Designing a nanobody against a Trypanosoma ubiquitin-like domain-containing protein

The starting design was a 126-residue nanobody that sat with its CDR3 loop along a strand of the target, a ubiquitin-like domain-containing protein from Trypanosoma. All structures and binding effects described here were predicted by computation, and none was measured in an experiment.

Target sequence: MSETIPVSVQCCEGRFELSVDSNHTLRDVLRQFKREVAALDPINLEEYVVNHEGKLLLDDSVTLQTVGVKKDSVFVLVRKACCPAASPEKDEDDM

Starting design: EVQLVESGGGLVQPGGSLRLSCAASGRIPGIRGEAWYRQAPGKGRELVAGINSGGIIKYADSVKGRFTISRDNAKNTLYLQMNSLRPEDTAVYYCVAVILISDVDPDGFPVYSPYWGQGTLVTVSS

In silico complex, binder last:
């Protein structure tokens, strides 16, 4: 029997609810978000850092318990360009 | 209330075919994306195939060329056609839909949540 808690991941496209295992790491949560919610969207999670309650979580290998995650916690994705719908197709210089 | 019900699983010999169905019922105000996942005993859930709201289709490498995902909008049903089945395809198959649950927040964010079916077992054994 796993312990799950409701959380959300927020980006410029919206807020996405998830139920996560409290024993997982932040990295596990972000991969679950991609798997369950954003699997079909072109998003590179390695280009994001997470903001939780105003603090940047730079080490994604910490457990949710370590960072003090609680019911209804919101993880805000922060990156240089935050809107996937505004991302241009790659150009010749990018290849 | 949204319900997803998978069907079409069963026992099949290697090289055989099955078609899975995922019927969605209830009020569905909007779908961001739909997918099939599978979970073999003792393993994690993995993406098999999915369709986003823009019609972009993605397949896991292990099923490309053998499986085809499709959607019948009139029946509100997602399908997975599985051909050339192998013993390693044995798993419980789940459908998931990422559904809009609130489109009006005074702060301007749509809210989405994934809804999962209960799963249908596919066994490929000689």
């Amino acid at each position: 029997m796993s312990e799950t808690i409701p959380v959300s991941v927020q980006c410029c496209e919206g807020r996405f609810e998830l139920s996560v295992d409290s024993n997982h790491t932040l990295r596990d949560v972000l991969r679950q978000f991609k798997r369950e919610v954003a699997a079909l969207d072109p998003i590179n999670l390695e280009e994001y850092v997470v903001n939780h309650e105003g603090k940047l979580l730079l080490d994604d290998s910490v457990t949710l318990q370590t960072v003090g995650v609680k019911k209804d916690s919101v993880f805000v994705l922060v990156r240089k360009a935050c809107c996937p719908a505004a991302s241009p197709e790659k150009d010749e210089d990018d290849m | 209330e949204v319900q997803l019900v998978e069907s079409g699983g069963g026992l099949v010999q290697p090289g055989g075919s099955l078609r899975l169905s995922c019927a969605a019922s209830g009020r569905i105000p909007g779908i961001r994306g739909e997918a099939w996942y599978r979970q073999a005993p003792g393993k994690g859930r993995e993406l098999v195939a999915g369709i986003n709201s823009g019609g972009i289709i993605k397949y896991a490498d292990s099923v490309k060329g053998r499986f085809t995902i499709s959607r019948d909008n009139a029946k509100n049903t997602l399908y997975l056609q599985m051909n050339s089945l192998r013993p390693e395809d044995t798993a419980v198959y789940y459908c998931v839909a990422v559904i809009l649950i609130s489109d009006v927040d005074p702060d301007g964010f749509p809210v989405y949540s994934p809804y999962w079916g209960q799963g249908t077992l596919v066994t490929v054994s000689s």

Residues are numbered sequentially along each chain, not by an antibody scheme. In CDR3, the backbone of Pro110 hydrogen-bonded to that of target Arg15, and the backbone of Tyr112 to those of target Arg15 and Glu17. Around this pairing, binder Phe109 lay against target Gln10 and Gly14, Val111 against target Glu17, and Tyr112 against target Phe16. Binder Asp105 formed a salt bridge with target Arg15.

A target helix offered another surface, where Arg35 met binder Tyr37, Glu36 met binder Trp116, and Val37 met binder Val98 and Pro114. From CDR1, Arg32 rested on target Phe16 and formed salt bridges with target Glu13 and Asp41. From CDR2, Asn52 leaned on target Leu40.

Each step mutated the template, meaning the best binder so far, and only mutations that improved on it were carried forward.

Step 1. With lysine 58 to phenylalanine in CDR2, the binder's hold was predicted to stay about the same. Lys58 had grazed target Ala39 and Leu40, whereas the ring found no steady partner. Binder Ser53 gained a hydrogen bond to target Asp41 and Pro114 reached target Leu18, but Asn52 left target Leu40, so gains and losses may have cancelled.

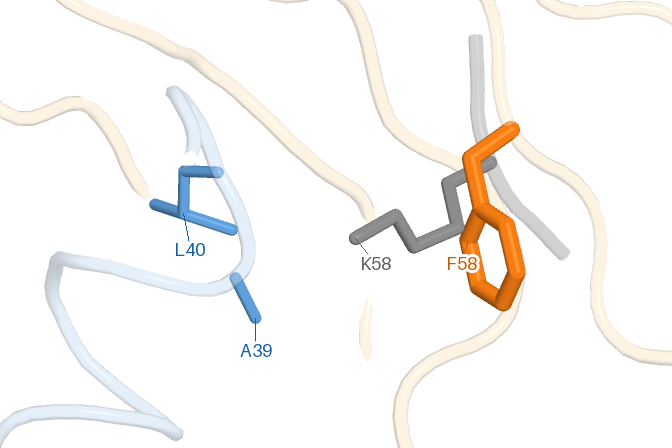
Lysine 58 to phenylalanine, with the old side chain gray, the new one orange, and target Ala39 and Leu40 blue. Only one of the repeated predictions is pictured each time, with dashes for its possible hydrogen bonds; some don't hold up in repeat predictions, and the text doesn't count them.

Step 2. After glycine 33 to glutamine and glutamate 34 to arginine in CDR1, the binder was expected to bind far more tightly. Gly33 had made no steady contact, but Gln33 hydrogen-bonded to the backbone of target Val37. Arg34 gave up the faint touch of Glu34 on target Leu40, and binder Ser113 settled against target Glu17. Either the new bond or the removal of negative charge near an acidic target could have helped. Both mutations entered the template.

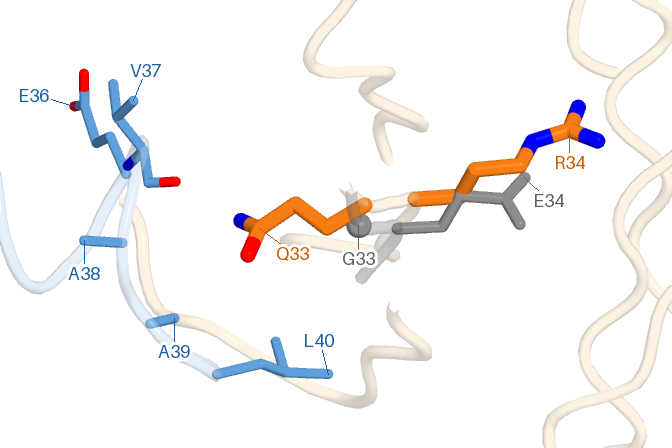
Glycine 33 to glutamine and glutamate 34 to arginine, beside target Glu36 through Leu40.

Step 3. If tested, glycine 50 to methionine with asparagine 52 to valine would be expected to come out far behind the template. Both original CDR2 residues had met target Leu40, Gly50 only lightly, and the variant could not be placed reliably. Crowding near that leucine was one possible cause, but neither mutation could be singled out.

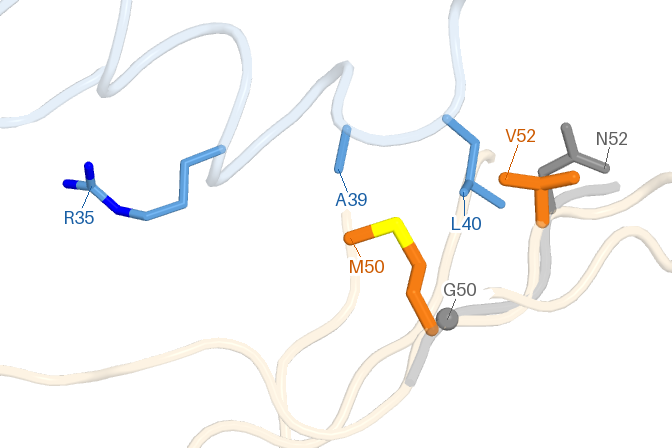
Glycine 50 to methionine and asparagine 52 to valine, with target Arg35, Ala39 and Leu40.

Step 4. Put simply, valine 111 to threonine with serine 113 to glycine made the modelled binder stick less tightly. In CDR3, Thr111 still met target Glu17 but lost valine's contact with target Arg15, and Gly113 lacked serine's hydrogen bond to that glutamate. The bond from binder Gln33 to target Val37 also went. Side chains flanking the backbone pairing seemed to support it.

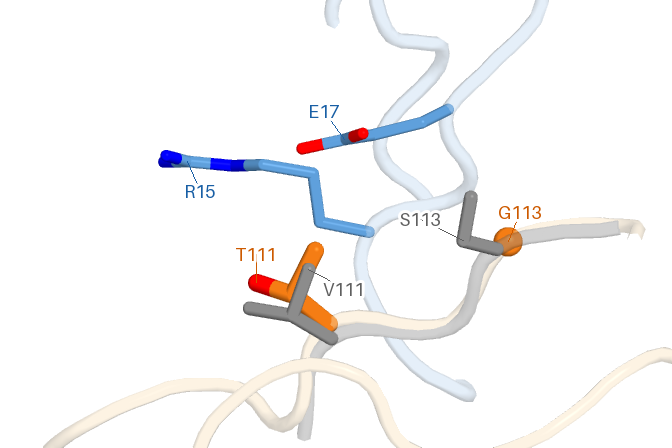
Valine 111 to threonine and serine 113 to glycine, with target Arg15 and Glu17.

Step 5. With isoleucine 101 to valine in CDR3, the predicted grip held. Both side chains only brushed target Glu17, so the missing carbon probably had contributed little.

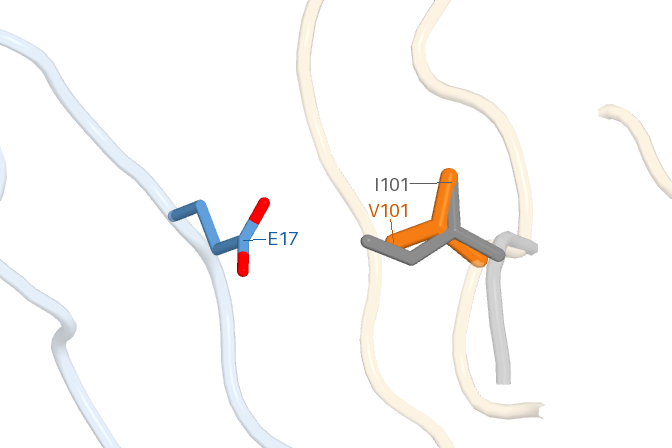
Isoleucine 101 to valine, near target Glu17.

Step 6. After glycine 50 to asparagine and serine 113 to threonine, computed binding was far looser. Asn50 pressed more fully on target Leu40 than glycine had, and binder Gln33 gained a bond to the backbone of target Glu36. Thr113 stayed against target Glu17 but lost the hydrogen bond. That loss or strain at position 50 may have mattered, though the contacts did not explain so large a fall.

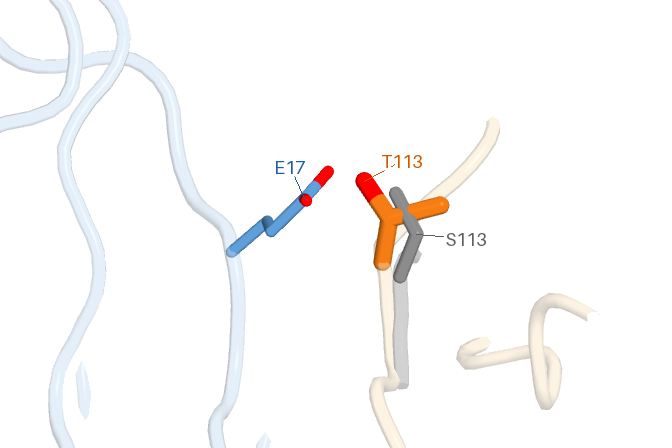
Serine 113 to threonine, beside target Glu17.

Step 7. Arginine 34 to threonine was predicted to come out level with the template. Neither residue had a steady partner on the target. The gain in step 2 therefore probably did not require arginine, leaving the arrival of Gln33 or the removal of binder Glu34 as explanations.

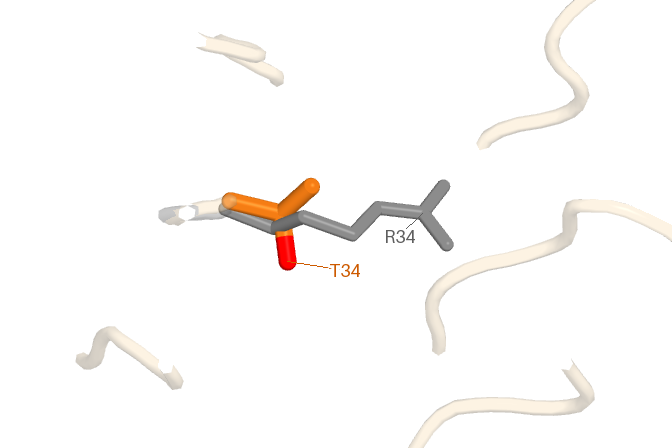
Arginine 34 to threonine, with no target residue close enough to draw.

Step 8. Proline 114 to threonine left the modelled binder sticking much as before. In this template the CDR3 proline only skimmed target Glu17 and Val37, and threonine did likewise while also brushing target Glu36. Such light contact apparently did not depend on the rigid ring.

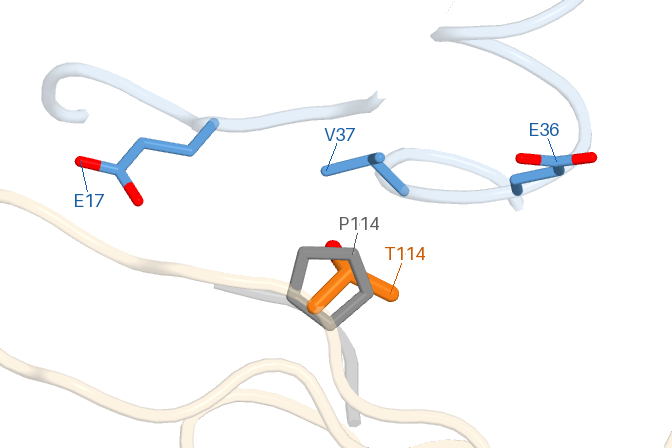
Proline 114 to threonine, with target Glu17, Glu36 and Val37.

Step 9. With tyrosine 112 to lysine, the binder's hold was predicted to loosen greatly. Tyr112 had paired with the target strand while resting against target Phe16, and the lysine variant had no dependable bound arrangement. Lysine can make the same backbone bonds, which suggested that a flexible, charged chain was a poor substitute for the aromatic ring.

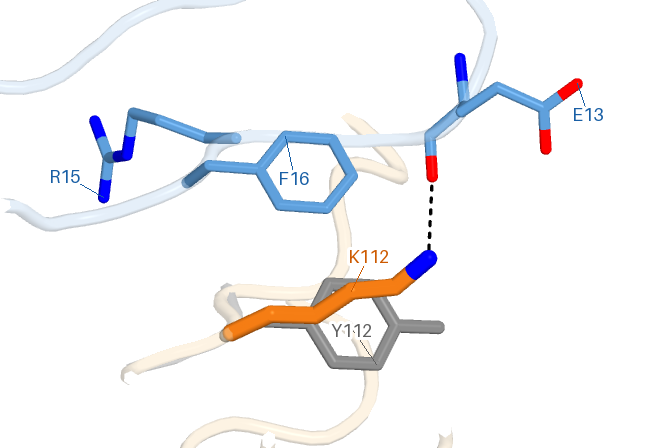
Tyrosine 112 to lysine, with target Glu13, Arg15 and Phe16.

Step 10. After asparagine 52 to valine and valine 98 to tyrosine, the binder was expected to bind far more loosely. Asn52 had rested on target Leu40 and Val98 on target Val37, and no convincing complex emerged without them. Tyrosine may have been too bulky against the helix, but Val52 was also present in step 3 and could have contributed to both losses.

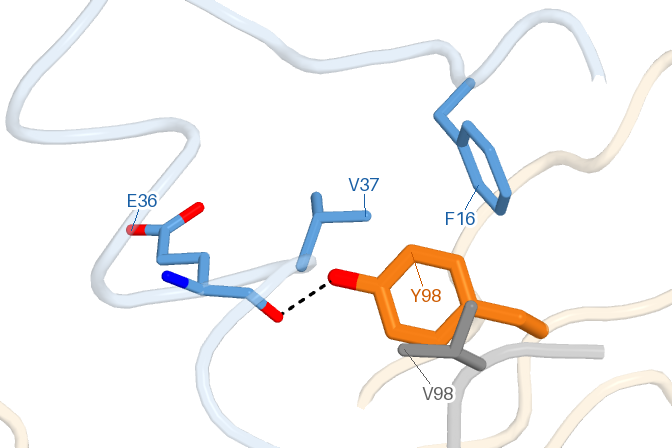
Valine 98 to tyrosine, with target Phe16, Glu36 and Val37.

Step 11. If tested, arginine 32 to histidine with glutamine 33 to isoleucine would be expected to trail the template by a wide margin. The variant's position on the target was uncertain. Histidine, short and mostly neutral, probably could not replace the salt bridges to target Glu13 and Asp41, and isoleucine's side chain cannot hydrogen-bond to the backbone of target Val37.

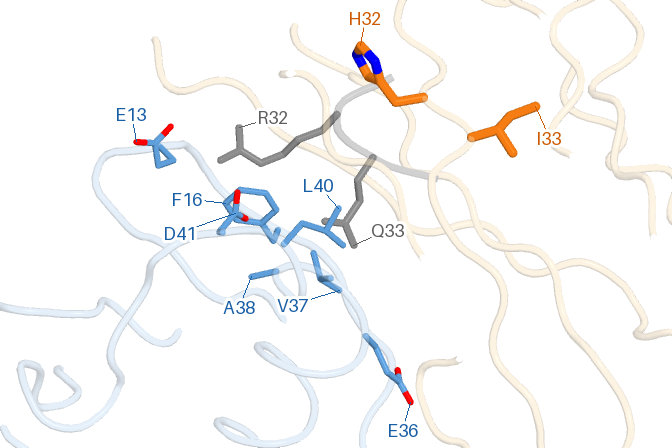
Arginine 32 to histidine and glutamine 33 to isoleucine, laid onto the earlier design's pose near target Glu13, Phe16, Val37 and Asp41.

Step 12. Put simply, arginine 32 to tyrosine made the binder stick about as before in the prediction. The salt bridges disappeared, but tyrosine lay against target Glu13, Phe16 and Asp41 and hydrogen-bonded to that aspartate. A large side chain with a polar tip could apparently stand in for the charge. The template kept Arg32.

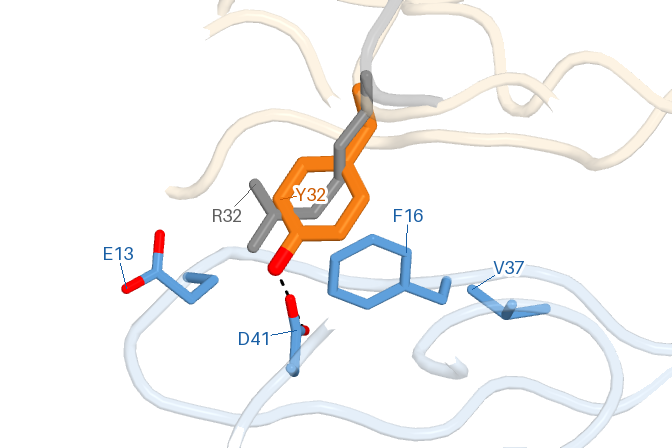
Arginine 32 to tyrosine, with target Glu13, Phe16, Val37 and Asp41.

Step 13. With isoleucine 56 to threonine in CDR2, the computed hold was essentially unchanged. Each residue made only glancing contact with target Leu40, consistent with an edge position where hydrophobicity mattered little.

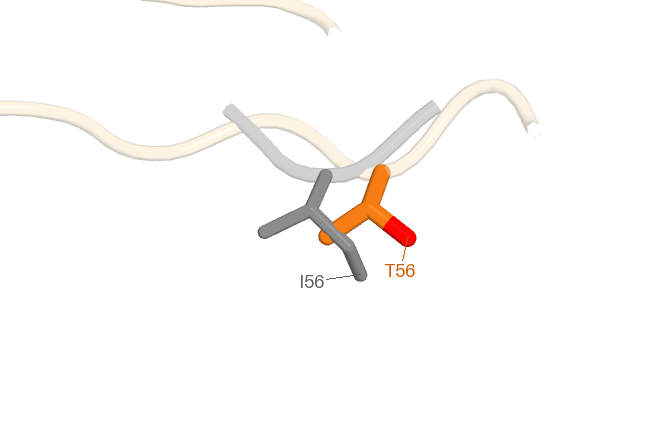
Isoleucine 56 to threonine, with no target residue near enough to show.

Step 14. After glycine 50 to glutamate and isoleucine 56 to methionine, predicted binding was far weaker. Both original residues had grazed target Leu40, and the variant found no reliable seat. Because position 56 had tolerated threonine, suspicion fell more on a charged group crowded beside the leucine, although methionine was not tried alone.

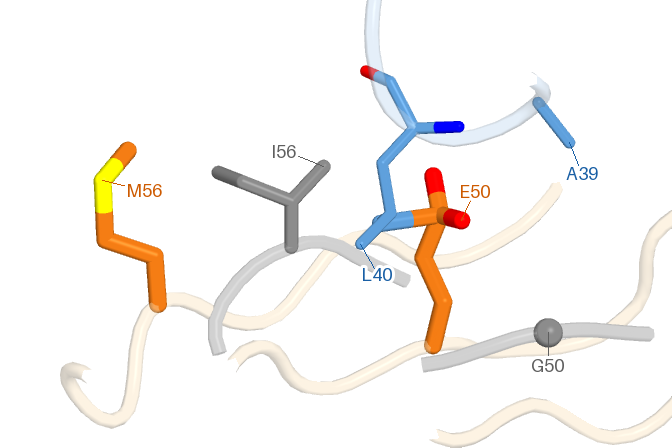
Glycine 50 to glutamate and isoleucine 56 to methionine, with target Ala39 and Leu40.

Step 15. Arginine 32 to lysine with tyrosine 112 to glutamine was predicted to finish far behind the template. Both original residues had lain against target Phe16, and no trustworthy placement remained. Lysine preserved the charge, so losing the ring at position 112 was a plausible cause, as in step 9, but the two effects were not separated.

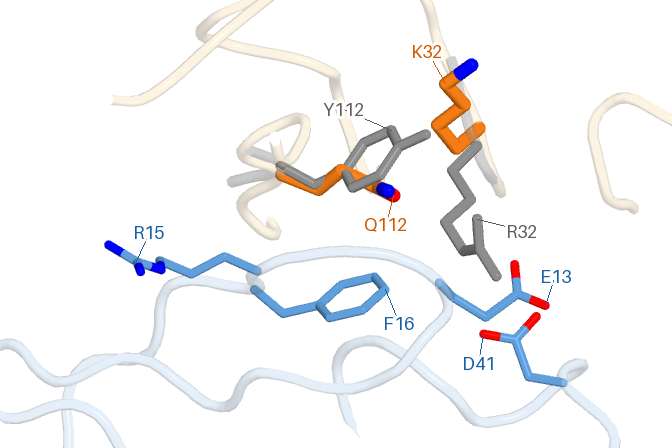
Arginine 32 to lysine and tyrosine 112 to glutamine, with target Glu13, Arg15, Phe16 and Asp41.

Step 16. Arginine 32 to asparagine made the modelled binder stick less tightly. Asn32 still met target Phe16 but no longer engaged target Glu13 or Asp41. Since neutral tyrosine had been tolerated, the shortfall was more likely one of reach than of charge.

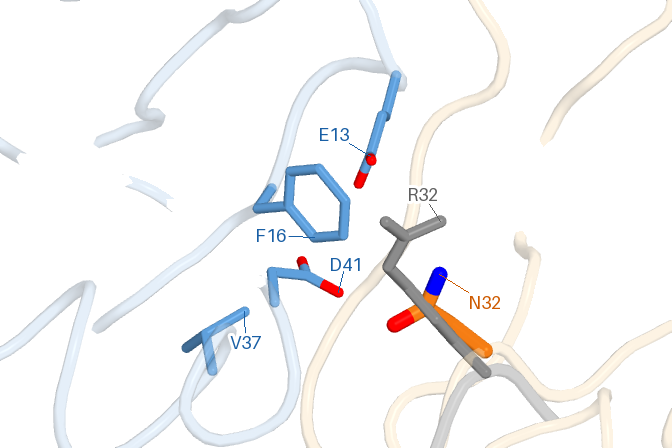
Arginine 32 to asparagine, with target Glu13, Phe16, Val37 and Asp41.

Step 17. With tyrosine 112 to histidine, the binder's hold was expected to loosen. His112 retained the backbone bonds to target Arg15 and Glu17 and the contact with target Phe16, so the contacts alone did not explain the decline. A smaller, more polar ring may have been a partial substitute, better than lysine but short of tyrosine.

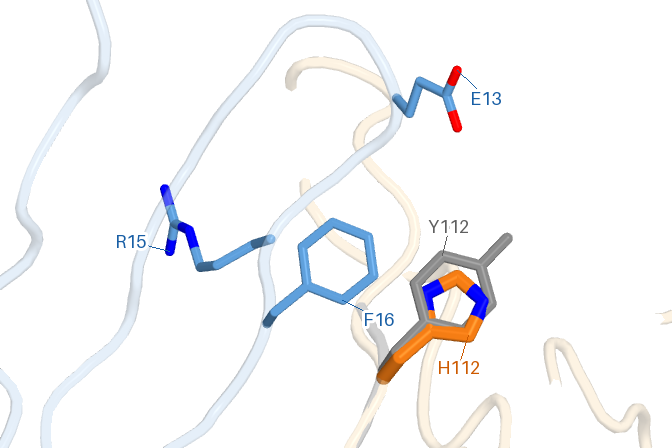
Tyrosine 112 to histidine, with target Glu13, Arg15 and Phe16.

Step 18. After serine 102 to glutamine in CDR3, the binder was predicted to bind more tightly. Serine had no steady contact, whereas the longer glutamine just reached target Arg15. So light a touch did not fully account for the gain, and an effect on the loop's shape was possible. Gln102 joined the template.

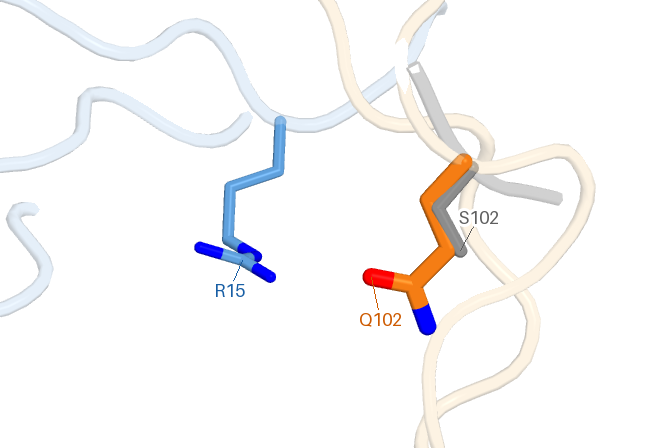
Serine 102 to glutamine, near target Arg15.

Step 19. If tested, glycine 50 to tyrosine with aspartate 105 to glutamate would be expected to fall far behind the new template. Tyr50 turned glycine's light touch on target Leu40 into close contact and a hydrogen bond to its backbone, while Glu105 kept the salt bridge to target Arg15. Binder Val98 gained contact with target Phe16, but Lys58 lost a bond to the backbone of target Ala39. Bulk at position 50 may have displaced CDR2, although the contacts left the size of the loss unexplained.

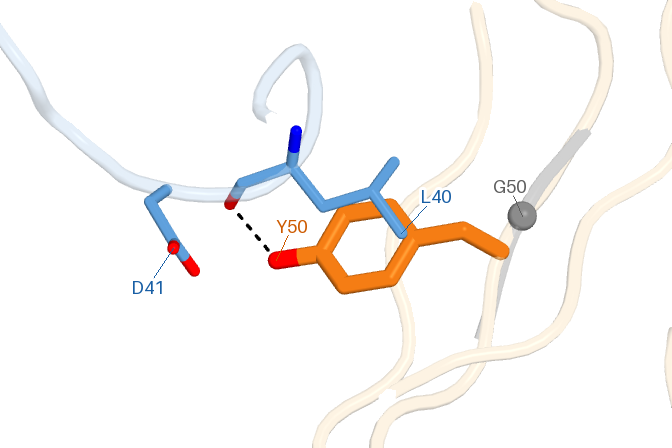
Glycine 50 to tyrosine, with target Leu40 and Asp41.

The best design overall was the template from step 18, carrying glycine 33 to glutamine, glutamate 34 to arginine and serine 102 to glutamine. It was predicted to bind far better than the start, with moderate confidence in the modelled interface.

Final design: EVQLVESGGGLVQPGGSLRLSCAASGRIPGIRQRAWYRQAPGKGRELVAGINSGGIIKYADSVKGRFTISRDNAKNTLYLQMNSLRPEDTAVYYCVAVILIQDVDPDGFPVYSPYWGQGTLVTVSS

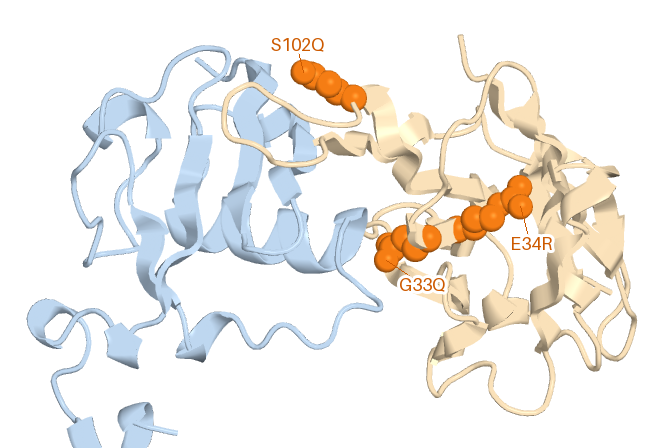
The final complex, with the target pale blue, the binder pale orange, and side chains that differ from the start as orange spheres.

Against this target, the predictions favored a binder whose CDR3 backbone, at positions 110 and 112, paired with the strand carrying target Arg15 and Glu17. They preferred a large aromatic residue at 112, tyrosine among those tried, against target Phe16. Binder position 32 called for a long side chain with a polar tip, arginine or tyrosine, able to reach target Glu13 and Asp41. The favored design also had glutamine at 33 bonding to the target helix, together with arginine or threonine at 34, and glutamine at 102. It retained binder Val111 and Ser113 along the strand, an acid at 105 facing target Arg15, and framework Tyr37 and Trp116, which were never varied, against the helix.

The predictions disfavored lysine or histidine at binder position 112 and a short side chain at 32. Every variant that replaced binder Gly50, Asn52 or Val98 fared far worse, even when it added contacts, so these seemed best preserved, although each was changed only alongside another mutation. Binder positions 56, 58, 101 and 114 each tolerated a substitution without predicted benefit.